The target is a lipocalin-like protein from the bacterium Spirosoma. The site of interest is made largely of loops, bordered by strands and a short stretch of helix, and it mixes greasy side chains with charged ones.

Target sequence: MKRNSLLLLTLIGVSCQTAQTPVATGDRLIGSWHYVERGYSPGAGYIIEPIPKTPVQQVDFLPDGTLRLVNTEDQLFATARTYRIDSTQRGKQLSLFNGEKAIVGLPMTMRIRNDTLRLSPRCIEGCHFAFVRLRQ

The starting design is a 78-residue minibinder: DRLFEEFRRVHQEYRRDIREASPIRGLHVIATTKDGRRALLAEIRRDGKVVEQAFLRTPEEYRAFLEENIVRPLREAQ

Every structure and outcome here is computed, so the effects on binding may be believable but remain unmeasured predictions.

In the starting model, the binder's first strand makes backbone hydrogen bonds with target R122 and I124. Its first helix lies against target L106, I124 and E125, and reaches the loop at target P42 and G43. Each mutant is compared with the template, the best design up to that point, beginning with this one.

A31K gives a predicted loss. The small alanine in the binder's first strand rests against target R122 and shares a backbone hydrogen bond with it. Lysine reaches instead to target L76, I103 and the backbone of Q75, and the binder moves, taking its S22 away from target P42 and G43. A long side chain may simply not fit where the backbones come so close.

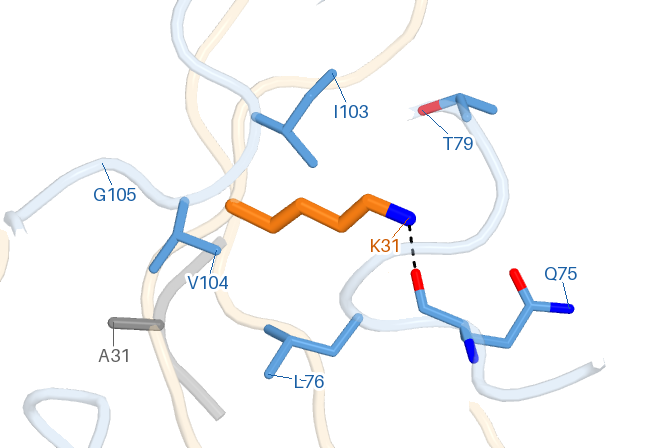
A31K near target Q75, L76 and I103, with the old binder laid onto the new pose, the old side chain gray, the new one orange and target residues blue. These views use one predicted model apiece and draw its polar contacts as dashes; the discussion ignores those that don't recur across predictions.

For L41N with R45Y, the predicted effect is negative. Both sit in the binder's second strand. R45 lies against target R38 and Y40, and tyrosine removes the clash of positive charges with R38 and hydrogen-bonds to it, but loses Y40. Asparagine gives up the leucine's faint contact with target Q75. Either mutation could be responsible.

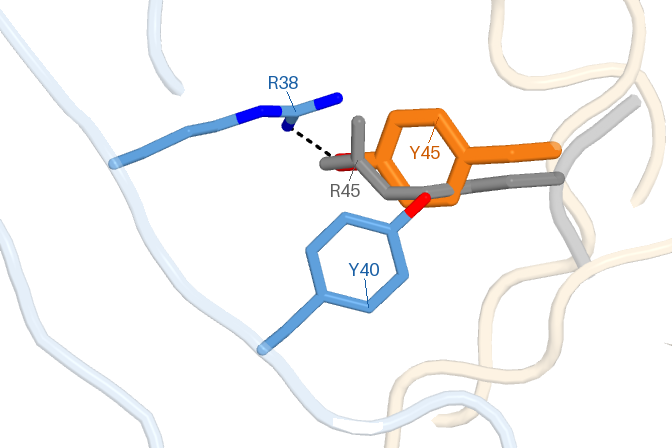
R45Y beside target R38 and Y40.

Pairing R45N with F55D also brings a predicted loss. The short asparagine reaches neither target R38 nor Y40, and aspartate in the third strand drops the phenylalanine's light touch on target Q75. The binder shifts, and its L27 loses a backbone hydrogen bond to target P42. Relieving the charge clash apparently does not make up for everything surrendered.

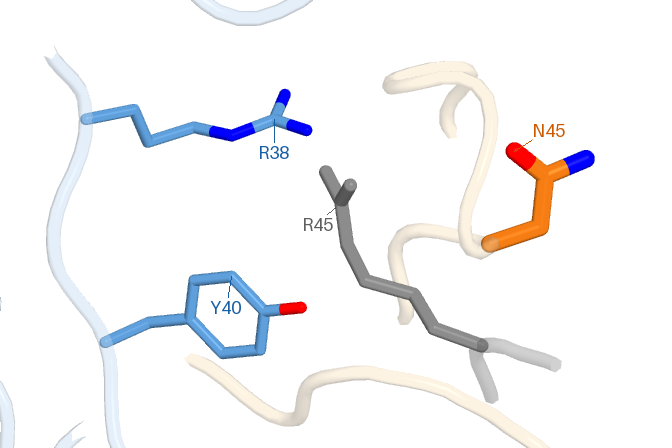
R45N with target R38 and Y40.

The predicted effect of H11K with R45I is negative. H11, in the first helix, sits against target I124 and E125 and hydrogen-bonds to the latter. Lysine keeps both neighbors, forming a salt bridge to E125 and a hydrogen bond to the backbone of target S41. Isoleucine, however, only grazes target R38 and leaves Y40, while the binder slides off target P42 and G43. A new salt bridge does not guarantee a better interface.

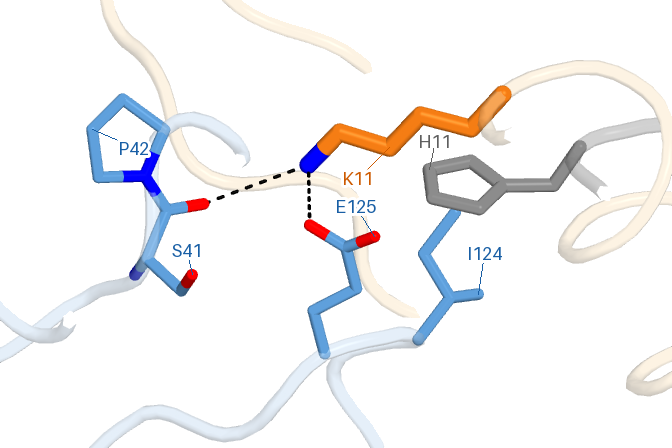
H11K among target S41, P42, I124 and E125.

R19F and E43T together produce a predicted loss. In the first helix, phenylalanine turns the arginine's glancing contact with target G43 and A44 into firmer packing on A44. Threonine in the second strand loses a marginal contact with target Q75. The binder repositions, and its S22 and L27 let go of target P42, perhaps because the rigid ring props that end away from the loop.

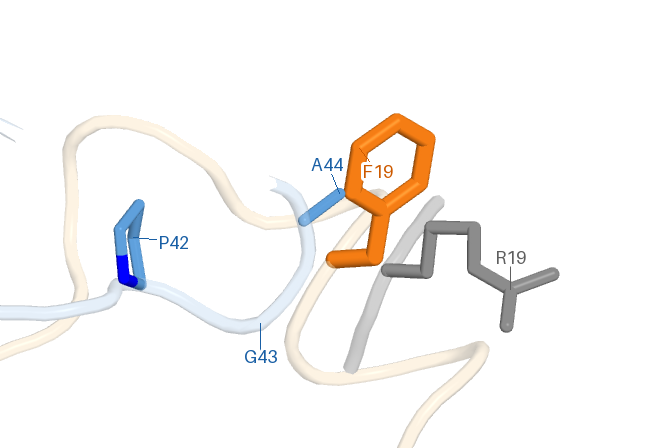
R19F next to target P42, G43 and A44.

K34Y yields a predicted gain and is carried into the template. Neither lysine nor tyrosine makes a lasting target contact from this spot in the first strand. The differences appear elsewhere: binder R19 settles against target G43, while binder H28 and E43 form a hydrogen bond and a salt bridge, respectively, with target R38. Tyrosine generally suits strands and may steady this one, though the contacts do not establish that.

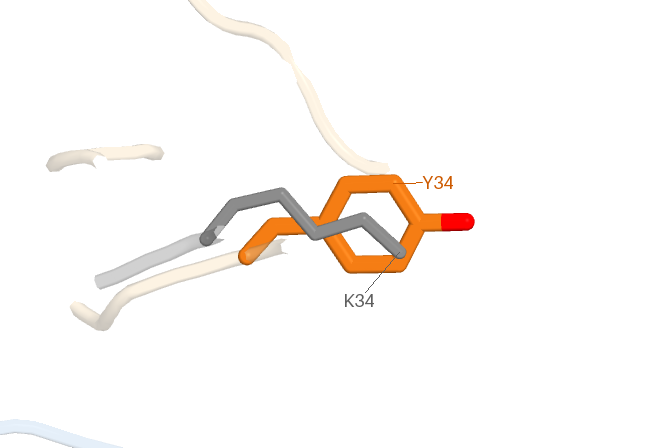
K34Y, with no target residue close enough to draw.

F4Y with I30T causes a large predicted loss. In the template, F4 in the first helix leans on target I124, and I30 in the first strand on target C123. The mutant cannot be placed reliably on the target, so its contacts are unknown. Each mutation brings a hydroxyl into a greasy contact, which could be costly if it finds no partner.

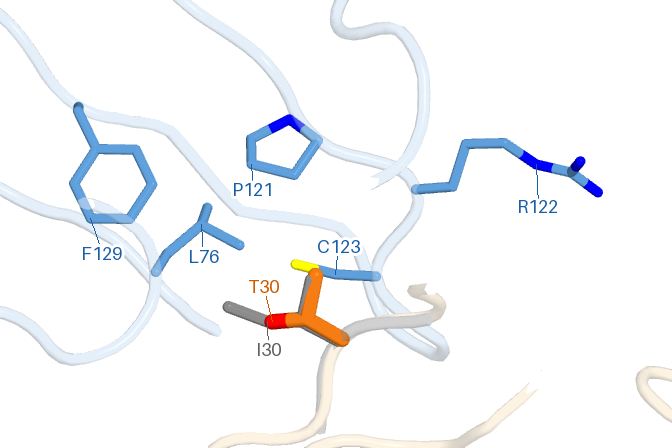
I30T near target L76, P121, R122 and C123.

With F4L and H11R, the predicted effect is strongly negative. Leucine fails to hold the phenylalanine's contact with target I124. Arginine makes a salt bridge to target E125 but abandons the histidine's contact with I124. The helix thus loses its hold on that isoleucine at both positions, a likely reason for the drop.

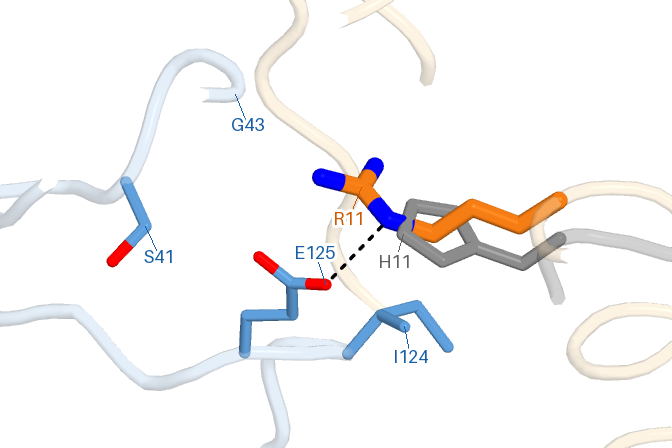
H11R with target S41, G43, I124 and E125.

H28F alone gives a predicted loss. This first-strand histidine lies against target Y40 and hydrogen-bonds to target R38. Phenylalanine touches both, along with target C123 and C127, but cannot make the hydrogen bond. Broader greasy contact seems a poor trade for a polar side chain here.

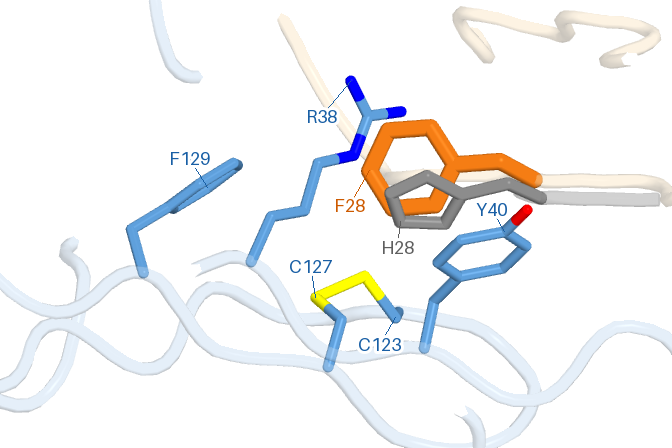
H28F among target R38, Y40, C123 and C127.

A large predicted loss follows H11I with I30F. No trustworthy binding position emerges to compare with the template's. Isoleucine cannot reproduce the hydrogen bond from H11 to target E125, and phenylalanine may be too bulky for the place I30 fills beside target C123, but the two effects cannot be separated.

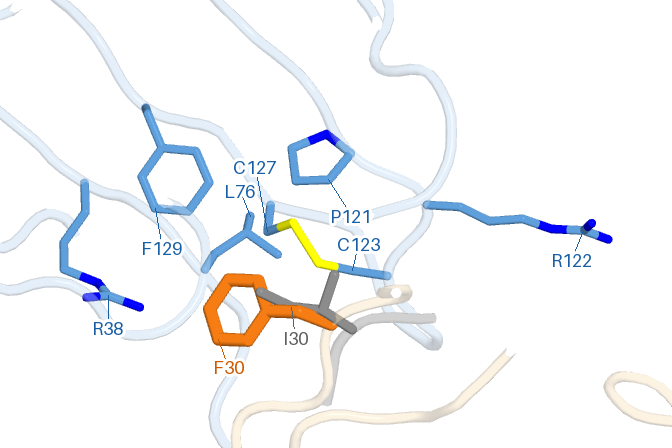
I30F laid onto the earlier design's pose, near target R38, L76, R122 and C123.

For D1Q with Q53H, the predicted effect is negative. The aspartate at the binder's N-terminus forms a salt bridge with target R122, which neutral glutamine only brushes. Histidine in the third strand sits more firmly against target Q75 than glutamine does. The missing charge pair is the more obvious suspect.

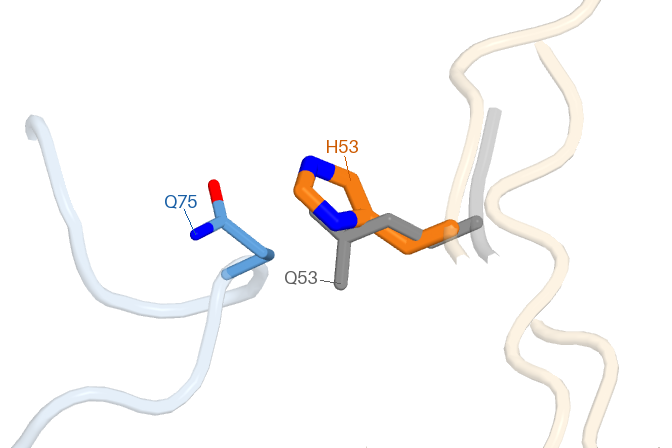
Q53H beside target Q75.

H11K with R45I, now made on the template carrying Y34, gives a large predicted loss. This time the model offers no dependable arrangement of the complex. The mutations remove H11, with its hydrogen bond to target E125, and R45, which in this template also forms a salt bridge with target E49. That extra interaction could help explain why the same pair costs more here.

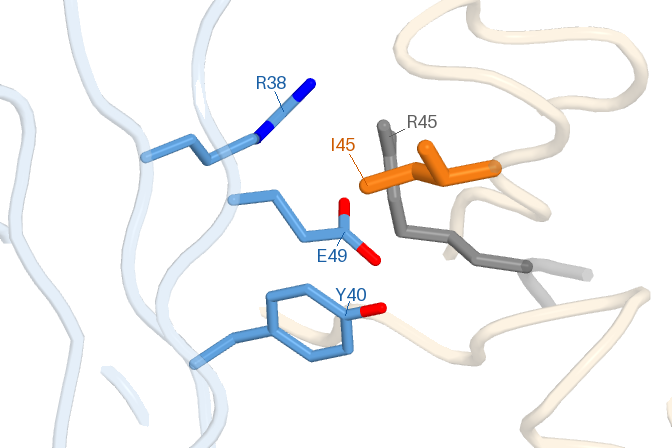
R45I with target R38, Y40 and E49.

The predicted effect of E5Y is neutral, and the template stays. Neither glutamate nor tyrosine engages the target consistently from this position in the first helix, so there is little to win or lose at the interface.

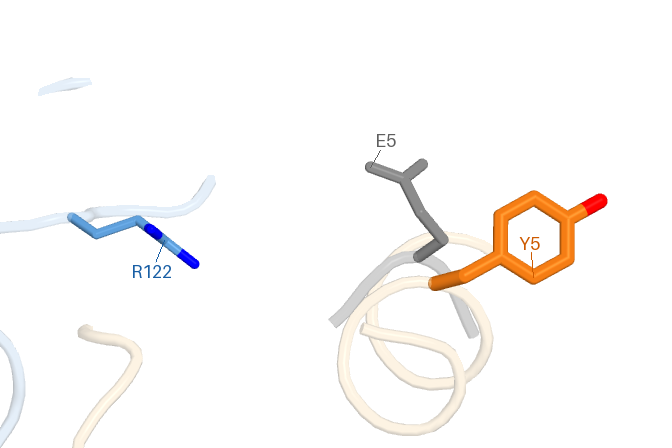
E5Y with target R122.

T33P with R37E brings a predicted gain, and both join the template. T33, in the first strand, hydrogen-bonds to the backbone of target I103 and V104, whereas proline nestles against target L106 and R122. In the following loop, glutamate reaches L106, where arginine had no regular partner.

The binder also reseats itself. Its V29 gives up the backbone hydrogen bond to target I124, its H28 switches hydrogen-bond partner from target R38 to Y40, and its I30 gains contact with Y40. The benefit may come from covering hydrophobic L106 or from the new seating as a whole, and neither mutation can claim it alone.

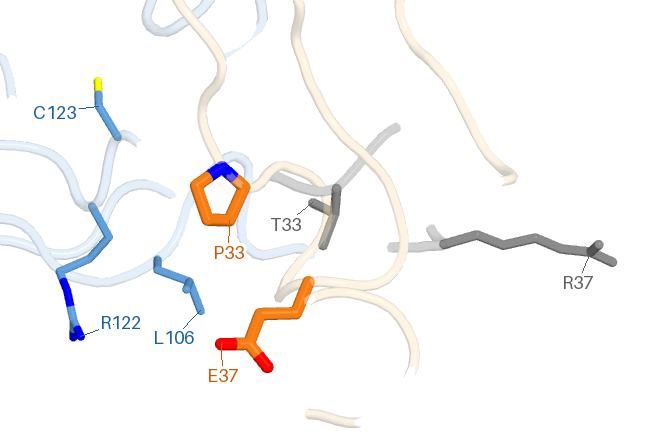
T33P and R37E near target L106, R122 and C123, with the old binder laid onto the new pose.

R72K leaves the prediction essentially unchanged and is not kept. It exchanges one positive side chain for another in the second helix, and neither holds on to the target. Elsewhere, binder D35 loses a backbone hydrogen bond to target V104 and binder E43 its salt bridge to target R38, which suggests these are dispensable.

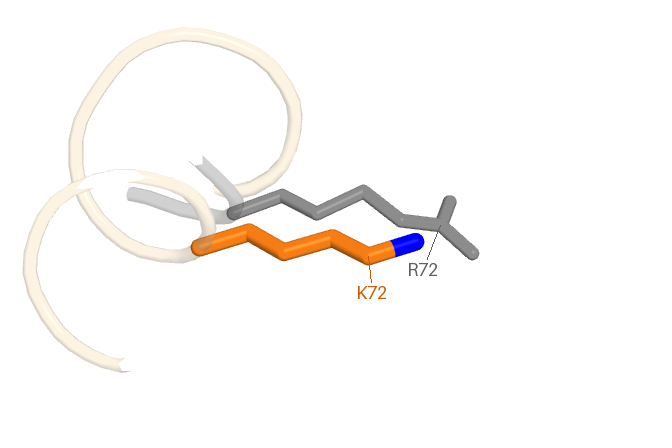
R72K, with no target residue within drawing range.

For H28N with L40M, the predicted effect is positive, and this mutant becomes the template. Histidine touches target Y40, P42 and I47 and hydrogen-bonds to Y40, while the smaller, still polar asparagine keeps only the packing against Y40. In the second strand, flexible methionine reaches target I124, which leucine hardly meets. Binder D1 and F4 also pick up target R122, and binder I30 regains target C123. A closer fit along this loop may be the advantage, though the credit cannot be divided.

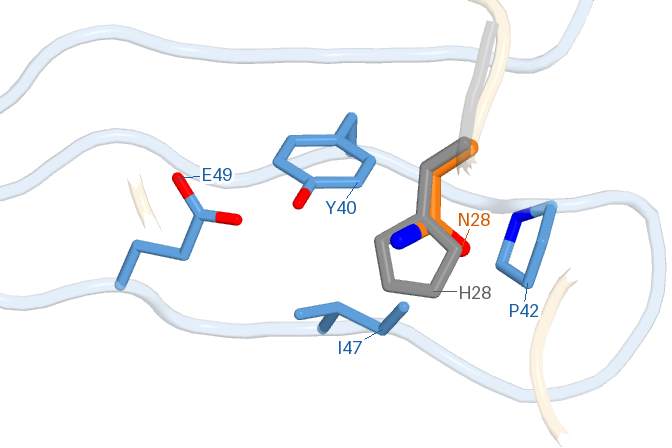
H28N among target Y40, P42, I47 and E49.

E37W with G48H results in a large predicted loss, with no credible placement on the target. Both are binder loop positions: E37 rests on target L106, and G48 just skims target E49. Tryptophan may crowd the former, and replacing glycine may strain a tight turn, but there are no new contacts to test either idea.

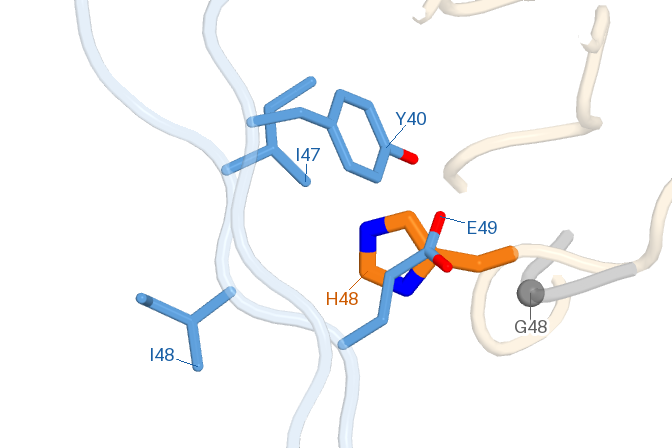
G48H laid onto the earlier design's pose, near target Y40, I47 and E49.

R19M with M40I has a neutral predicted effect, so the template stands. Methionine lies against target G43 just as arginine does, while isoleucine at 40 falls short of target I124. Binder R8 now contacts I124, and binder R15 touches target G43 and forms a salt bridge with target E125, as D1 and F4 release target R122. These exchanges appear to cancel, so the M40 contact may be replaceable.

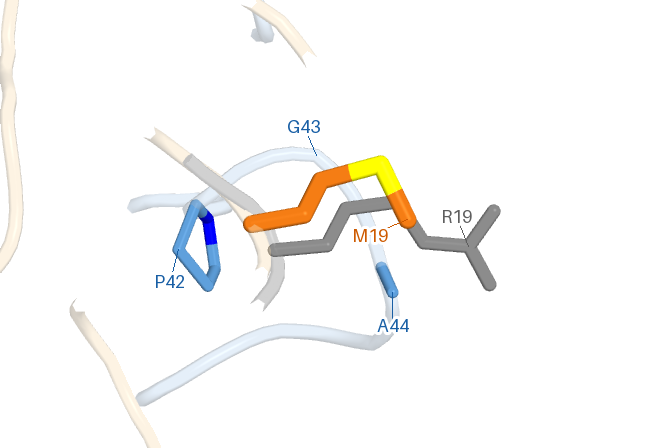
R19M beside target P42, G43 and A44.

The best design carries H28N, T33P, K34Y, R37E and L40M. It shows a large predicted gain over the start, with a confidently modelled interface.

Final sequence: DRLFEEFRRVHQEYRRDIREASPIRGLNVIATPYDGERAMLAEIRRDGKVVEQAFLRTPEEYRAFLEENIVRPLREAQ

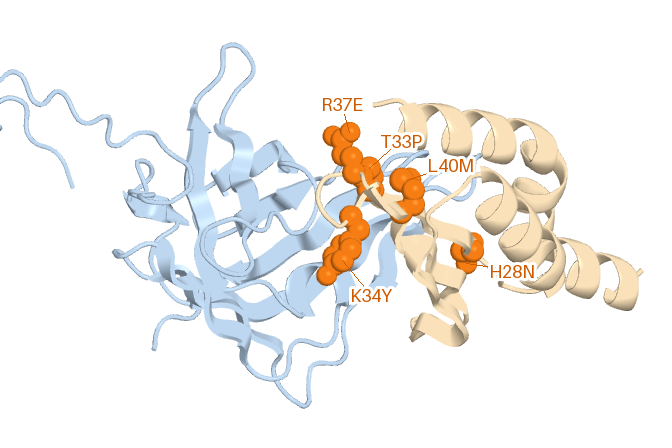
The final complex, with the target pale blue, the binder pale orange and side chains that differ from the start as orange spheres.

The predictions favor a binder that wraps the target loop from R122 to E125. Target I124 is covered by binder F4, H11, A31 and M40, and A31 now makes the backbone hydrogen bond to it. The preferred side chains are a phenylalanine at 4, a histidine at 11 to reach target E125, a medium-sized hydrophobe at 30 against target C123, a small residue at 31 and an acid at 1 facing target R122. Several of these preferences rest on paired mutations and remain tentative.

To one side, the models favor P33 and E37 over target L106, along with Y34, which in the final pose lies against target L76 and V104 and hydrogen-bonds to target T79. To the other, they favor a compact polar residue at 28 against target Y40, and an arginine at 45 that spans target Y40 and E49 despite the nearby positive charge of target R38. The predictions argue against a long side chain at 31, a phenylalanine at 28, added bulk at loop positions 37 and 48 together, and new salt bridges that come at the expense of packing on target I124 or Y40.